Student: What surface does this antibody Fv cover on its target, trehalose PTS II ABC from Ligilactobacillus acidipiscis?

Target: MALMFGFKKKSSKIELLAPSDGAVIDLSDTSDPVFSTGAMGIGFGLEPTDGSIYAPVAGKVTLIAETKHAIGFETSDGLQVLIHLGIDTVELKGRAFQLDVSQGQRVQAHTKLGTMNLRQIKAAGYKTTILTVITNSGELDLDFDLTTGETQSGRSVAQVTKK

Starting Fv: VH: EVQLVESGGGLVQPGGSLRLSCAASGFTSFLTIAHWVRQSPGKGLEWVARIGIRSKDTRYADSVKGRFTISADTSKNTAYLQMNSLRAEDTAIYYCSRADIERFGGMHYWGQGTLVTVSS VL: DIQMTQSPILLSASVGDRVTITCRASQDIGRYLAWYQQRTNGSPRLLIYSASRLQSGVPSRFSGSRSGTDFTLTISSLQPEDEADYYCQQGYTDPQTFGAGTKVEIK

The predicted pose of the binder on its target:
């Protein structure tokens, strides 16, 4: 037990895992005109090679979009994380997505959430980029360290430090 | 059901300051981008600024950059526009609006506007 | 900046007429185009988002379409309450920009 007067506890570190197999890119390099500006928070893009979707964090599922293309999480550290499956994919009206989790459910990091049909999304003329953002990033004092490039689901691709 | 109410408009001399508020009520969990849009009397619409309510990401029109500051208080569900160094050409009705990220390509809800008059 | 060229500036039509307003973007904006109605002394009201999607509560006589950088708002059967100014707006990039407006008058 550290009873030393004057020492501060270290800031918590939170890992964001890759939500699918693919290539991690900077959020600003994605083609979404809103997410790429940071208007929805800091985060990253992933260009998936597989349609299986996994939780990037442990937490409570706080949001499932009616059209199943977006899932929100709240971590025990108070991060609100959103994954958005593809770009403009609300227009698919739920086609191409199957989710195996419900709002209110607690998940562990790397829990399988469901699938997105990459071929069907592309055939409809939409990009499959997965956007992962911390939607309350402006309300927290966060450092964000991203590792870009090829990855597999469940690998740590970002470290977030809550100061 | 979603309602936006602007306040804080009024008459001010050139070089003066005003702070506009935009209080939102109703269910707004997907309405995460606030905008200010102004309209001079008898004229069209001009975008002024936007903020991601929770991200705090801000963008400004060149005509107001350095003079206006947009901000948001998530706990009060309220966006603000601090207007400094006001000029006659800033005279307009100021509207706030909220955009729904799930329904891209539009400003989905609008307030009734507040008049700002900059005159000697 | 993206310029939104809206035409006509003024349109006079009778109740029941089909009305078409056009808007051209100076560059590709994808589907990130909205249409607004503003009645006299009123605030703007969203009609169409994402180029062609009807906003909740807007009558089905309103529709939007896109061909490349050309966008069209159509009122299939003009009603007296449709007398208003109409604006297009791109949400693709900052600064967000509006067309100059089209005034629709009932003969």
């Amino acid at each position: 037990m550290a009873l030393m007067f004057g020492f501060k506890k270290k800031s918590s570190k939170i890992e964001l895992l890759a939500p699918s197999d693919g290539a991690v890119i900077d959020l600003s390099d994605t083609s979404d005109p809103v997410f790429s500006t940071g208007a929805m928070g800091i985060g990253f893009g992933l260009e998936p090679t597989d349609g299986s979707i996994y939780a990037p964090v442990a937490g409570k599922v706080t949001l499932i979009a009616e059209t199943k293309h977006a899932i929100g999480f709240e971590t025990s550290d108070g991060l609100q994380v959103l994954i958005h499956l593809g770009i403009d994919t609300v227009e698919l009206k739920g086609r191409a997505f199957q989710l195996d989790v419900s709002q209110g459910q607690r998940v562990q990091a790397h829990t399988k959430l469901g699938t997105m049909n990459l071929r069907q999304i592309k055939a409809a003329g939409y990009k499959t980029t997965i956007l992962t953002v911390i939607t309350n990033s402006g309300e927290l004092d966060l450092d964000f360290d991203l590792t870009t490039g090829e990855t597999q689901s469940g690998r740590s691709v970002a470290q977030v430090t809550k100061k | 059901e979603v309602q936006l109410v602007e306040s804080g408009g009024g008459l001010v001399q050139p070089g003066g300051s005003l702070r506009l508020s935009c209080a939102a009520s109703g269910f707004t969990s997907f309405l995460t981008i606030a905008h200010w849009v102004r309209q001079s009397p008898g004229k069209g619409l001009e975008w002024v600024a936007r903020i991601g309510i929770r991200s705090k990401d801000t963008r400004y029109a060149d005509s107001v950059k350095g003079r206006f500051t947009i901000s948001a208080d998530t706990s009060k569900n309220t966006a603000y526009l601090q207007m400094n160094s006001l000029r006659a050409e800033d005279t307009a009705i100021y509207y706030c609006s909220r955009a729904d990220i799930e329904r891209f390509g539009g400003m989905h809800y609008w307030g009734q506007g507040t008049l700002v008059t900059v005159s000697s | 900046d993206i310029q939104m060229t809206q035409s006509p500036i003024l349109l006079s039509a009778s109740v029941g007429d089909r009305v078409t307003i056009t808007c051209r973007a100076s560059q590709d904006i994808g589907r990130y185009l909205a249409w607004y109605q503003q009645r006299t002394n009123g605030s703007p009201r969203l009609l169409i988002y994402s180029a062609s999607r009807l906003q909740s509560g807007v009558p089905s006589r309103f529709s939007g379409s896109r061909s490349g950088t050309d966008f069209t708002l159509t009122i299939s059967s003009l009603q007296p309450e449709d007398e208003a100014d109409y604006y297009c707006q791109q949400g693709y990039t900052d600064p967000q920009t509006f067309g100059a407006g089209t005034k629709v008058e009932i003969k």

Tutor: It covers hydrophobic side chains around V34, M40 and L63, exposed backbone at T37 to A39 and G138, and the acids D88, E91 and E139. Binder residues carry HC or LC for heavy or light chain, the rest are the target's, and numbering is sequential along each chain. The structures are models, so every effect on binding is a prediction.

Student: With the start as the reference, what do HC F30Y, HC R59K and LC S50D do?

Tutor: HC F30 rests against L63, HC R59 hydrogen-bonds to T37's backbone, and LC S50 grazes E91. The round is predicted to be very harmful, so the reference stays. The L63 contact and hydrogen bond vanish, and the aspartate probably repels E91.

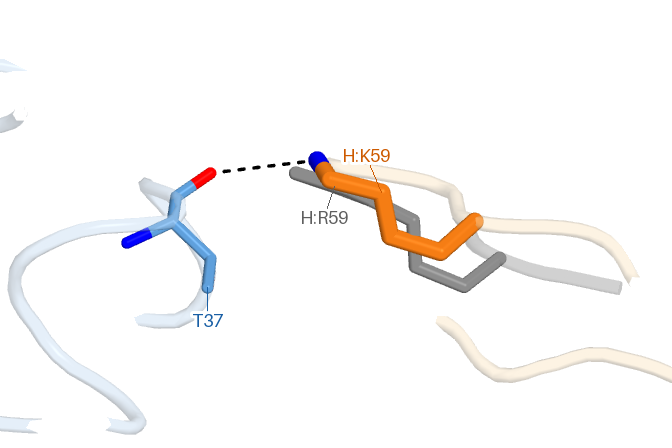
HC R59K beside T37, with the old side chain gray, the new orange and target residues blue. Each close-up shows one of several predicted models, with close polar atoms joined by dashes; the text follows the consensus of the predictions, so the two can differ.

Student: What about HC R54G, HC A99M and LC R31K?

Tutor: HC R54 engages Q80, N136, G138 and E139, HC A99 has no steady partner, and LC R31 brushes E91 and Y126. Predicted binding is improved, making this the reference. Glycine keeps the backbone bond to G138 while HC K56 takes over pairing with E139. Methionine reaches V34, and LC K31 forms salt bridges with D88 and E91. Added hydrophobic contact and complementary charge may both contribute.

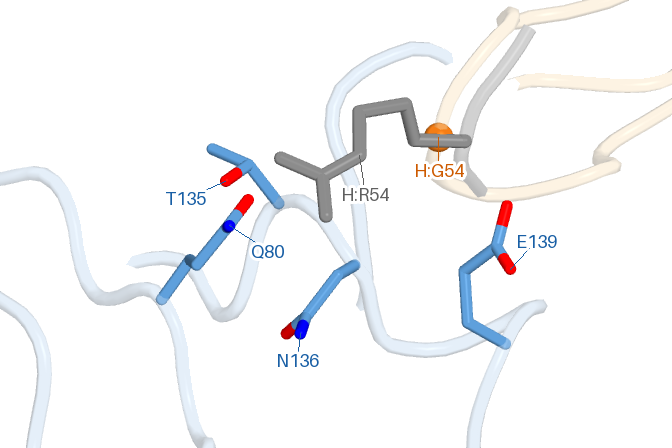
HC R54G with Q80, T135, N136 and E139.

Student: And HC D57N with HC G105I?

Tutor: HC D57 lies against G38 and A39, while HC G105 lacks a stable contact. The pair outperforms in silico and is carried forward. Asparagine can donate a hydrogen bond, unlike aspartate, and gives one to T37's backbone. Isoleucine settles against D88, V90 and E91, plausibly filling empty space.

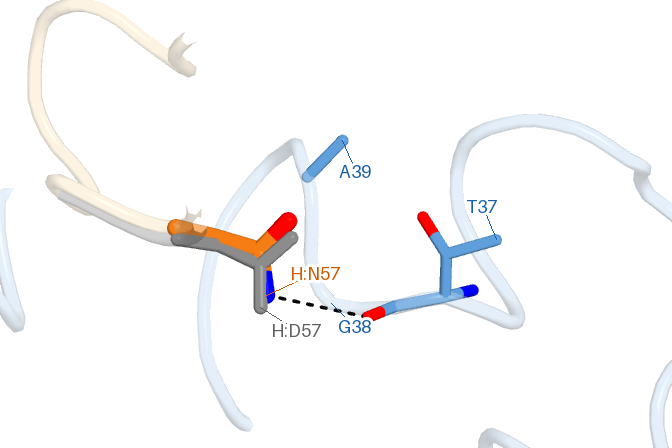
HC D57N with T37, G38 and A39.

Student: How do HC S29G, LC Y32F and LC R53F fare?

Tutor: HC S29 skims L63, LC Y32 touches P33 and hydrogen-bonds to D88, and LC R53 bonds with E91 and Y126. This variant ranks worse and is dropped. The phenylalanines keep some packing but cannot form those polar bonds. HC L31 also loses M40, L63 and T135, so the cause may be shared.

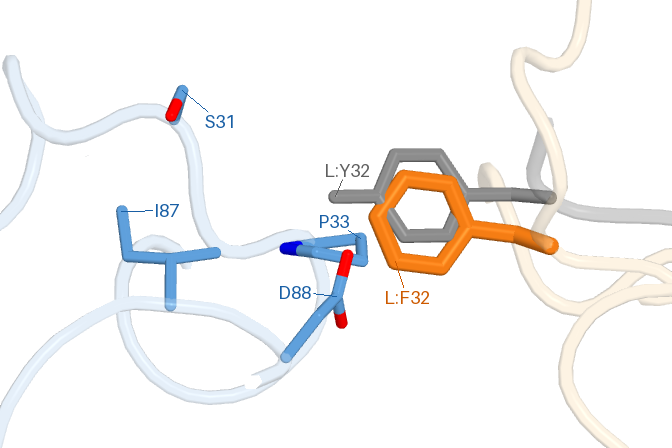
LC Y32F with S31, P33, I87 and D88.

Student: Suppose LC Y32F comes with HC I33H?

Tutor: HC I33 sits against A39 and M40, and LC Y32 holds P33 and D88. Predicted binding is greatly reduced, and the reference stands. No reliable placement emerges, so contacts cannot explain it. Polar histidine may suit that hydrophobic spot poorly.

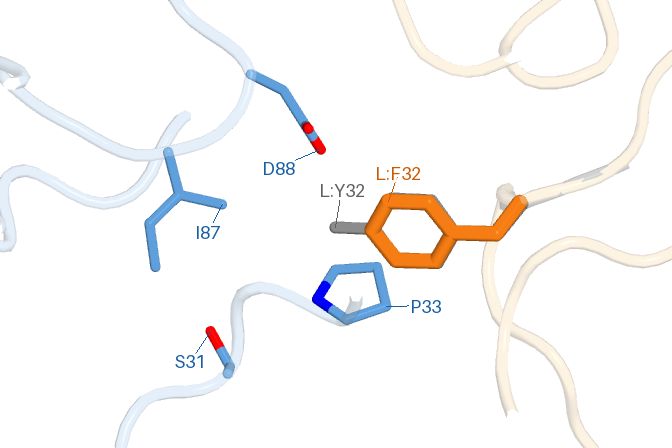
LC Y32F laid onto the reference pose, with S31, P33, I87 and D88.

Student: What happens with HC F30L, HC S55H and HC I105R?

Tutor: HC F30 now touches Q80 and N136, HC S55 bonds to the backbone of A39, T135 and G138, and HC I105 meets D88, V90 and E91. The set underperforms badly in silico and is discarded. Leucine hardly reaches Q80. Histidine adds contacts and arginine pairs with D32 and D88, but HC I33 loses M40 and HC N57 loses T37 and A39. The extra bulk may displace these neighbors.

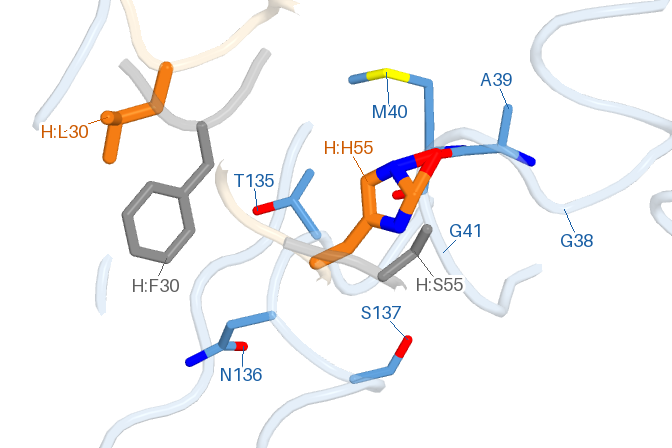
HC S55H and HC F30L with G38 to G41 and T135 to S137.

Student: What of HC G54P, HC I105Q and LC R53Q?

Tutor: HC G54 bonds to G138's backbone, HC I105 lies along D88, V90 and E91, and LC R53 holds E91 and Y126. The result ranks far worse, leaving the reference in place. Proline, which lacks a backbone NH, touches T135 but loses the G138 bond, and both glutamines largely disengage. Any of these losses could matter.

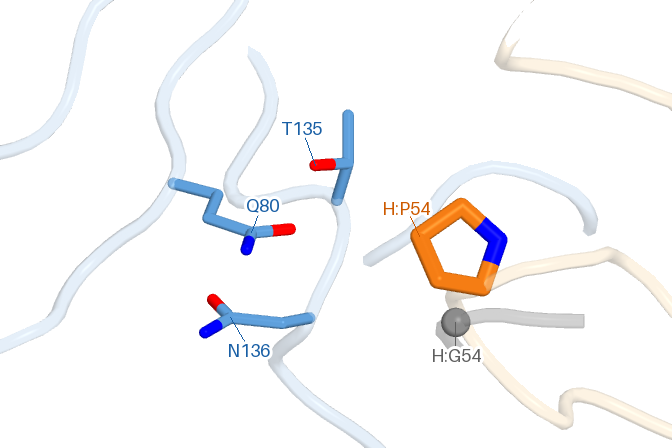
HC G54P with Q80, T135 and N136.

Student: And HC I101T, HC I105F and LC Y49K?

Tutor: HC I101 contacts F35 and M40, HC I105 contacts D88, V90 and E91, and LC Y49 leans on E91. These edits are predicted to be harmful and are not kept. Threonine retains only M40, and the other two find no lasting partner. Phenylalanine's failure to engage suggests that shape matters alongside hydrophobicity.

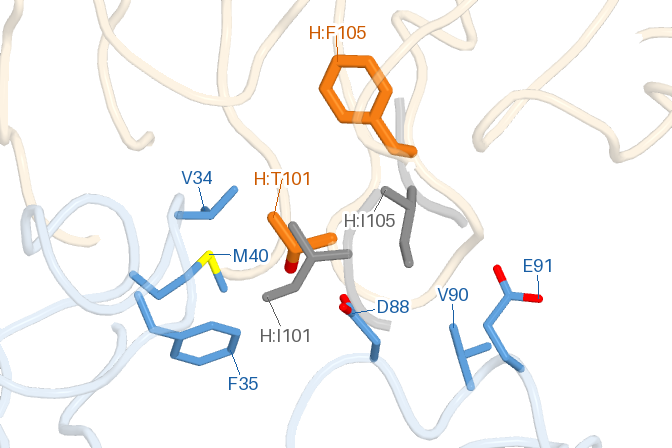
HC I101T and HC I105F with V34, F35, M40, D88, V90 and E91.

Student: What comes of HC I101A, HC E102L and LC R53S?

Tutor: HC I101 touches F35 and M40, HC E102 lies by L63 and A65, and LC R53 bonds with E91 and Y126. The combination is predicted to be helpful and becomes the reference. Leucine nestles among L63, A70 and L82, its backbone bonding to H69. Alanine keeps M40, serine lets go, and HC I105 shifts to P33 and V34. Replacing a charge beside hydrophobic residues is a likely gain, though no variant isolates it.

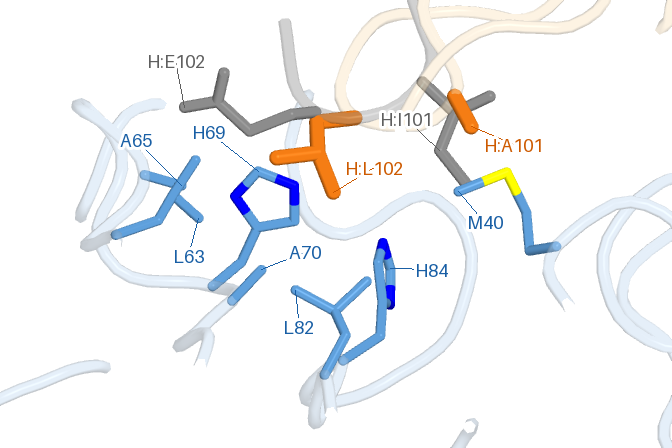
HC E102L and HC I101A with M40, L63, A65, H69, A70, L82 and H84.

Student: How about HC S55F with HC F104L?

Tutor: HC S55 touches M40 and bonds to A39, T135 and G138, while HC F104 covers V90 and E91. Predicted binding is sharply reduced, so neither is kept. Leucine preserves that coverage and adds D88. Phenylalanine makes contact but loses serine's hydrogen bonds, and HC G54 and HC K56 lose their bonds too, suggesting a crowded loop.

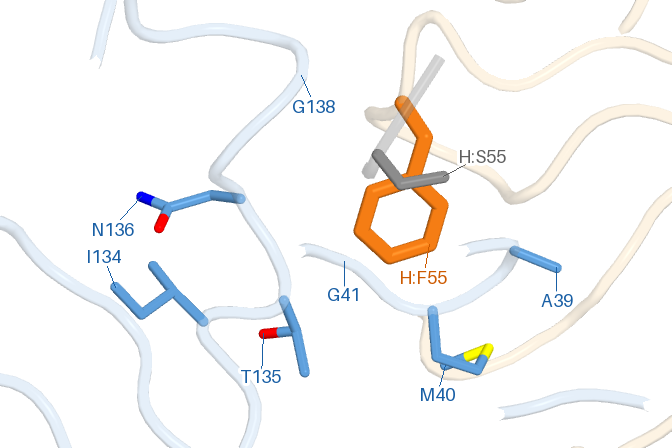
HC S55F with A39 to G41, I134 to N136 and G138.

Student: And HC R50M, HC R59S and HC M99F?

Tutor: Both arginines hydrogen-bond to T37, and HC M99 touches V34. This one underperforms in silico and is set aside. Phenylalanine still meets V34, but the T37 bonds go, as do HC S55's to T135 and G138. That weakened network probably costs it.

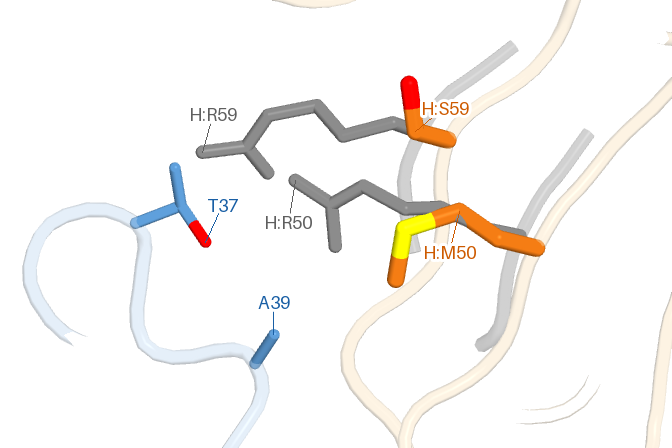
HC R50M and HC R59S with T37 and A39.

Student: What do HC F30R, HC G54N and HC S55T do?

Tutor: HC F30 rests on Q80, HC G54 and HC S55 bond to G138, and the serine also holds A39, M40 and T135. The variant ranks worse, so the reference remains. Arginine finds no steady partner. Asparagine bonds to T135 and threonine keeps A39, but the G138 bonds and HC K56's salt bridge disappear. Even modest enlargement may disturb this turn.

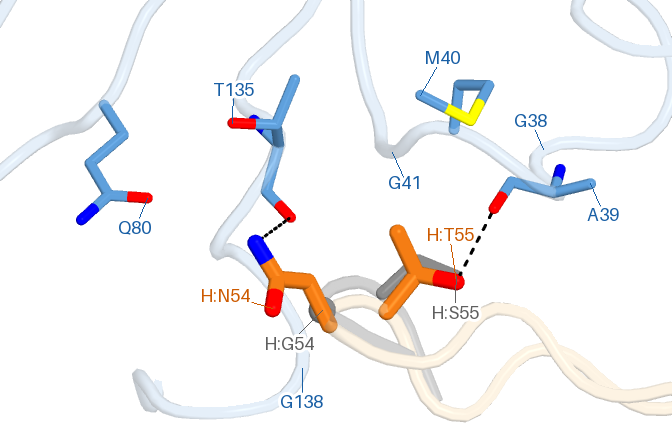
HC S55T and HC G54N with G38 to G41, Q80, T135 and G138.

Student: What about HC K56Y with HC F104G?

Tutor: HC K56 touches G138 and pairs with E139, and HC F104 covers V90 and E91. Predicted binding is essentially unchanged, and the reference stays. Tyrosine lies against G138 and E139, perhaps offsetting the lost salt bridge, while glycine only grazes V90.

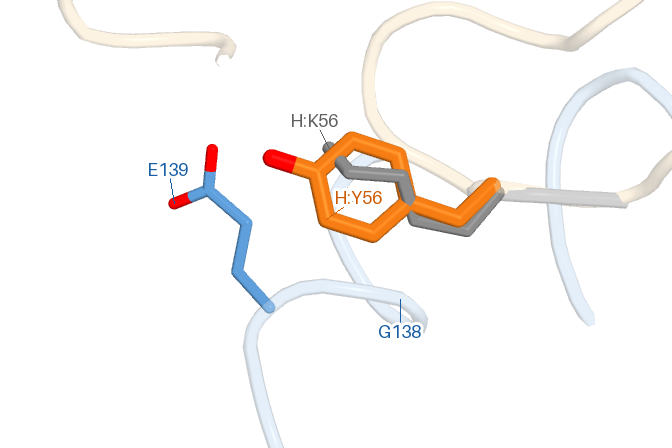
HC K56Y with G138 and E139.

Student: And HC G52F with HC S55Y?

Tutor: HC G52 brushes A39, and HC S55 contacts A39, M40, T135 and G138. Together they are predicted to be very harmful and are dropped. The complex cannot be modeled with confidence, so crowding by the rings is only a guess.

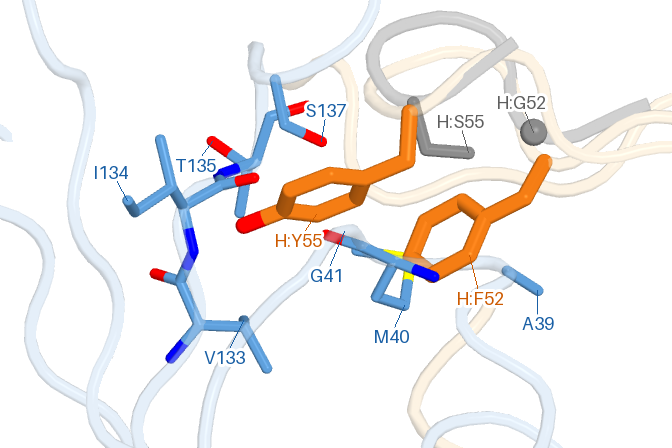
HC S55Y and HC G52F laid onto the reference pose, with A39 to G41, V133 to T135 and S137.

Student: How does HC F30S fare with HC F104G?

Tutor: The rings touch Q80, and V90 and E91, respectively. The pair is predicted to be harmless but no better, so the reference holds. Only faint contacts with Q80 and V90 remain, suggesting neither ring is essential.

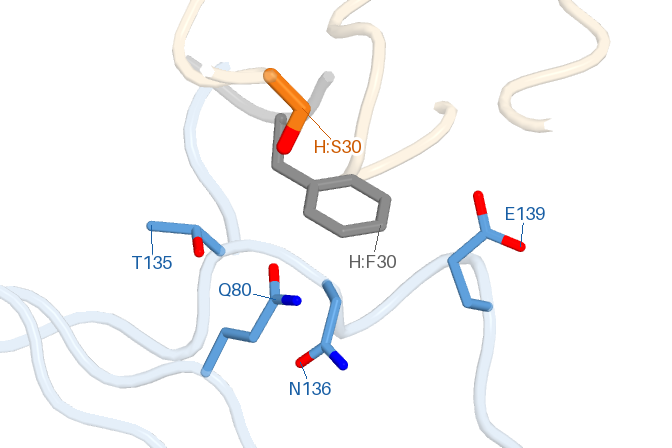
HC F30S with Q80, T135, N136 and E139.

Student: Which design is best overall?

Tutor: The one carrying HC R54G, HC D57N, HC A99M, HC I101A, HC E102L, HC G105I, LC R31K and LC R53S. It ranks far better than the start, with a confidently modeled interface.

Final Fv: VH: EVQLVESGGGLVQPGGSLRLSCAASGFTSFLTIAHWVRQSPGKGLEWVARIGIGSKNTRYADSVKGRFTISADTSKNTAYLQMNSLRAEDTAIYYCSRMDALRFIGMHYWGQGTLVTVSS VL: DIQMTQSPILLSASVGDRVTITCRASQDIGKYLAWYQQRTNGSPRLLIYSASSLQSGVPSRFSGSRSGTDFTLTISSLQPEDEADYYCQQGYTDPQTFGAGTKVEIK

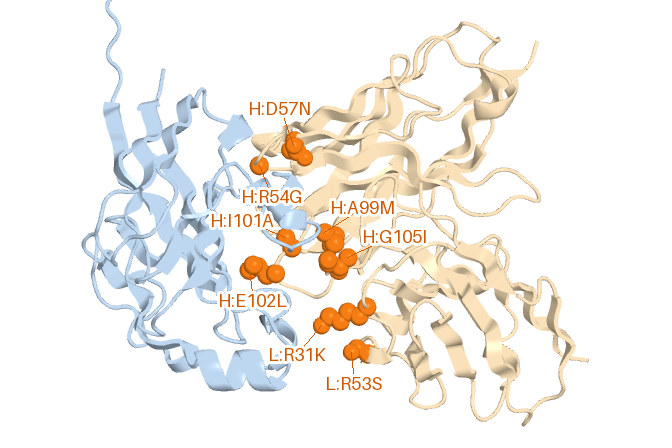
The final complex, target pale blue and binder pale orange, with changed side chains as orange spheres.

Student: So what does this target want?

Tutor: The edits come in groups, so individual roles are inferred. The predictions favor aliphatic side chains on the hydrophobic surface: HC L102 at L63, A70 and L82, HC M99 and HC I105 around V34, and HC I33 at M40. They favor small HC G54 and HC S55 against the backbone near A39, T135 and G138, and hydrogen-bond donors HC R50, HC N57 and HC R59 at T37. LC K31 and the hydroxyl of LC Y32 suit D88 and E91. HC F30, HC K56, HC F104 and LC R53 appear replaceable. Avoid enlarging HC G52, HC G54 or HC S55, removing the donors to T37 and D88, or placing an acid beside E91.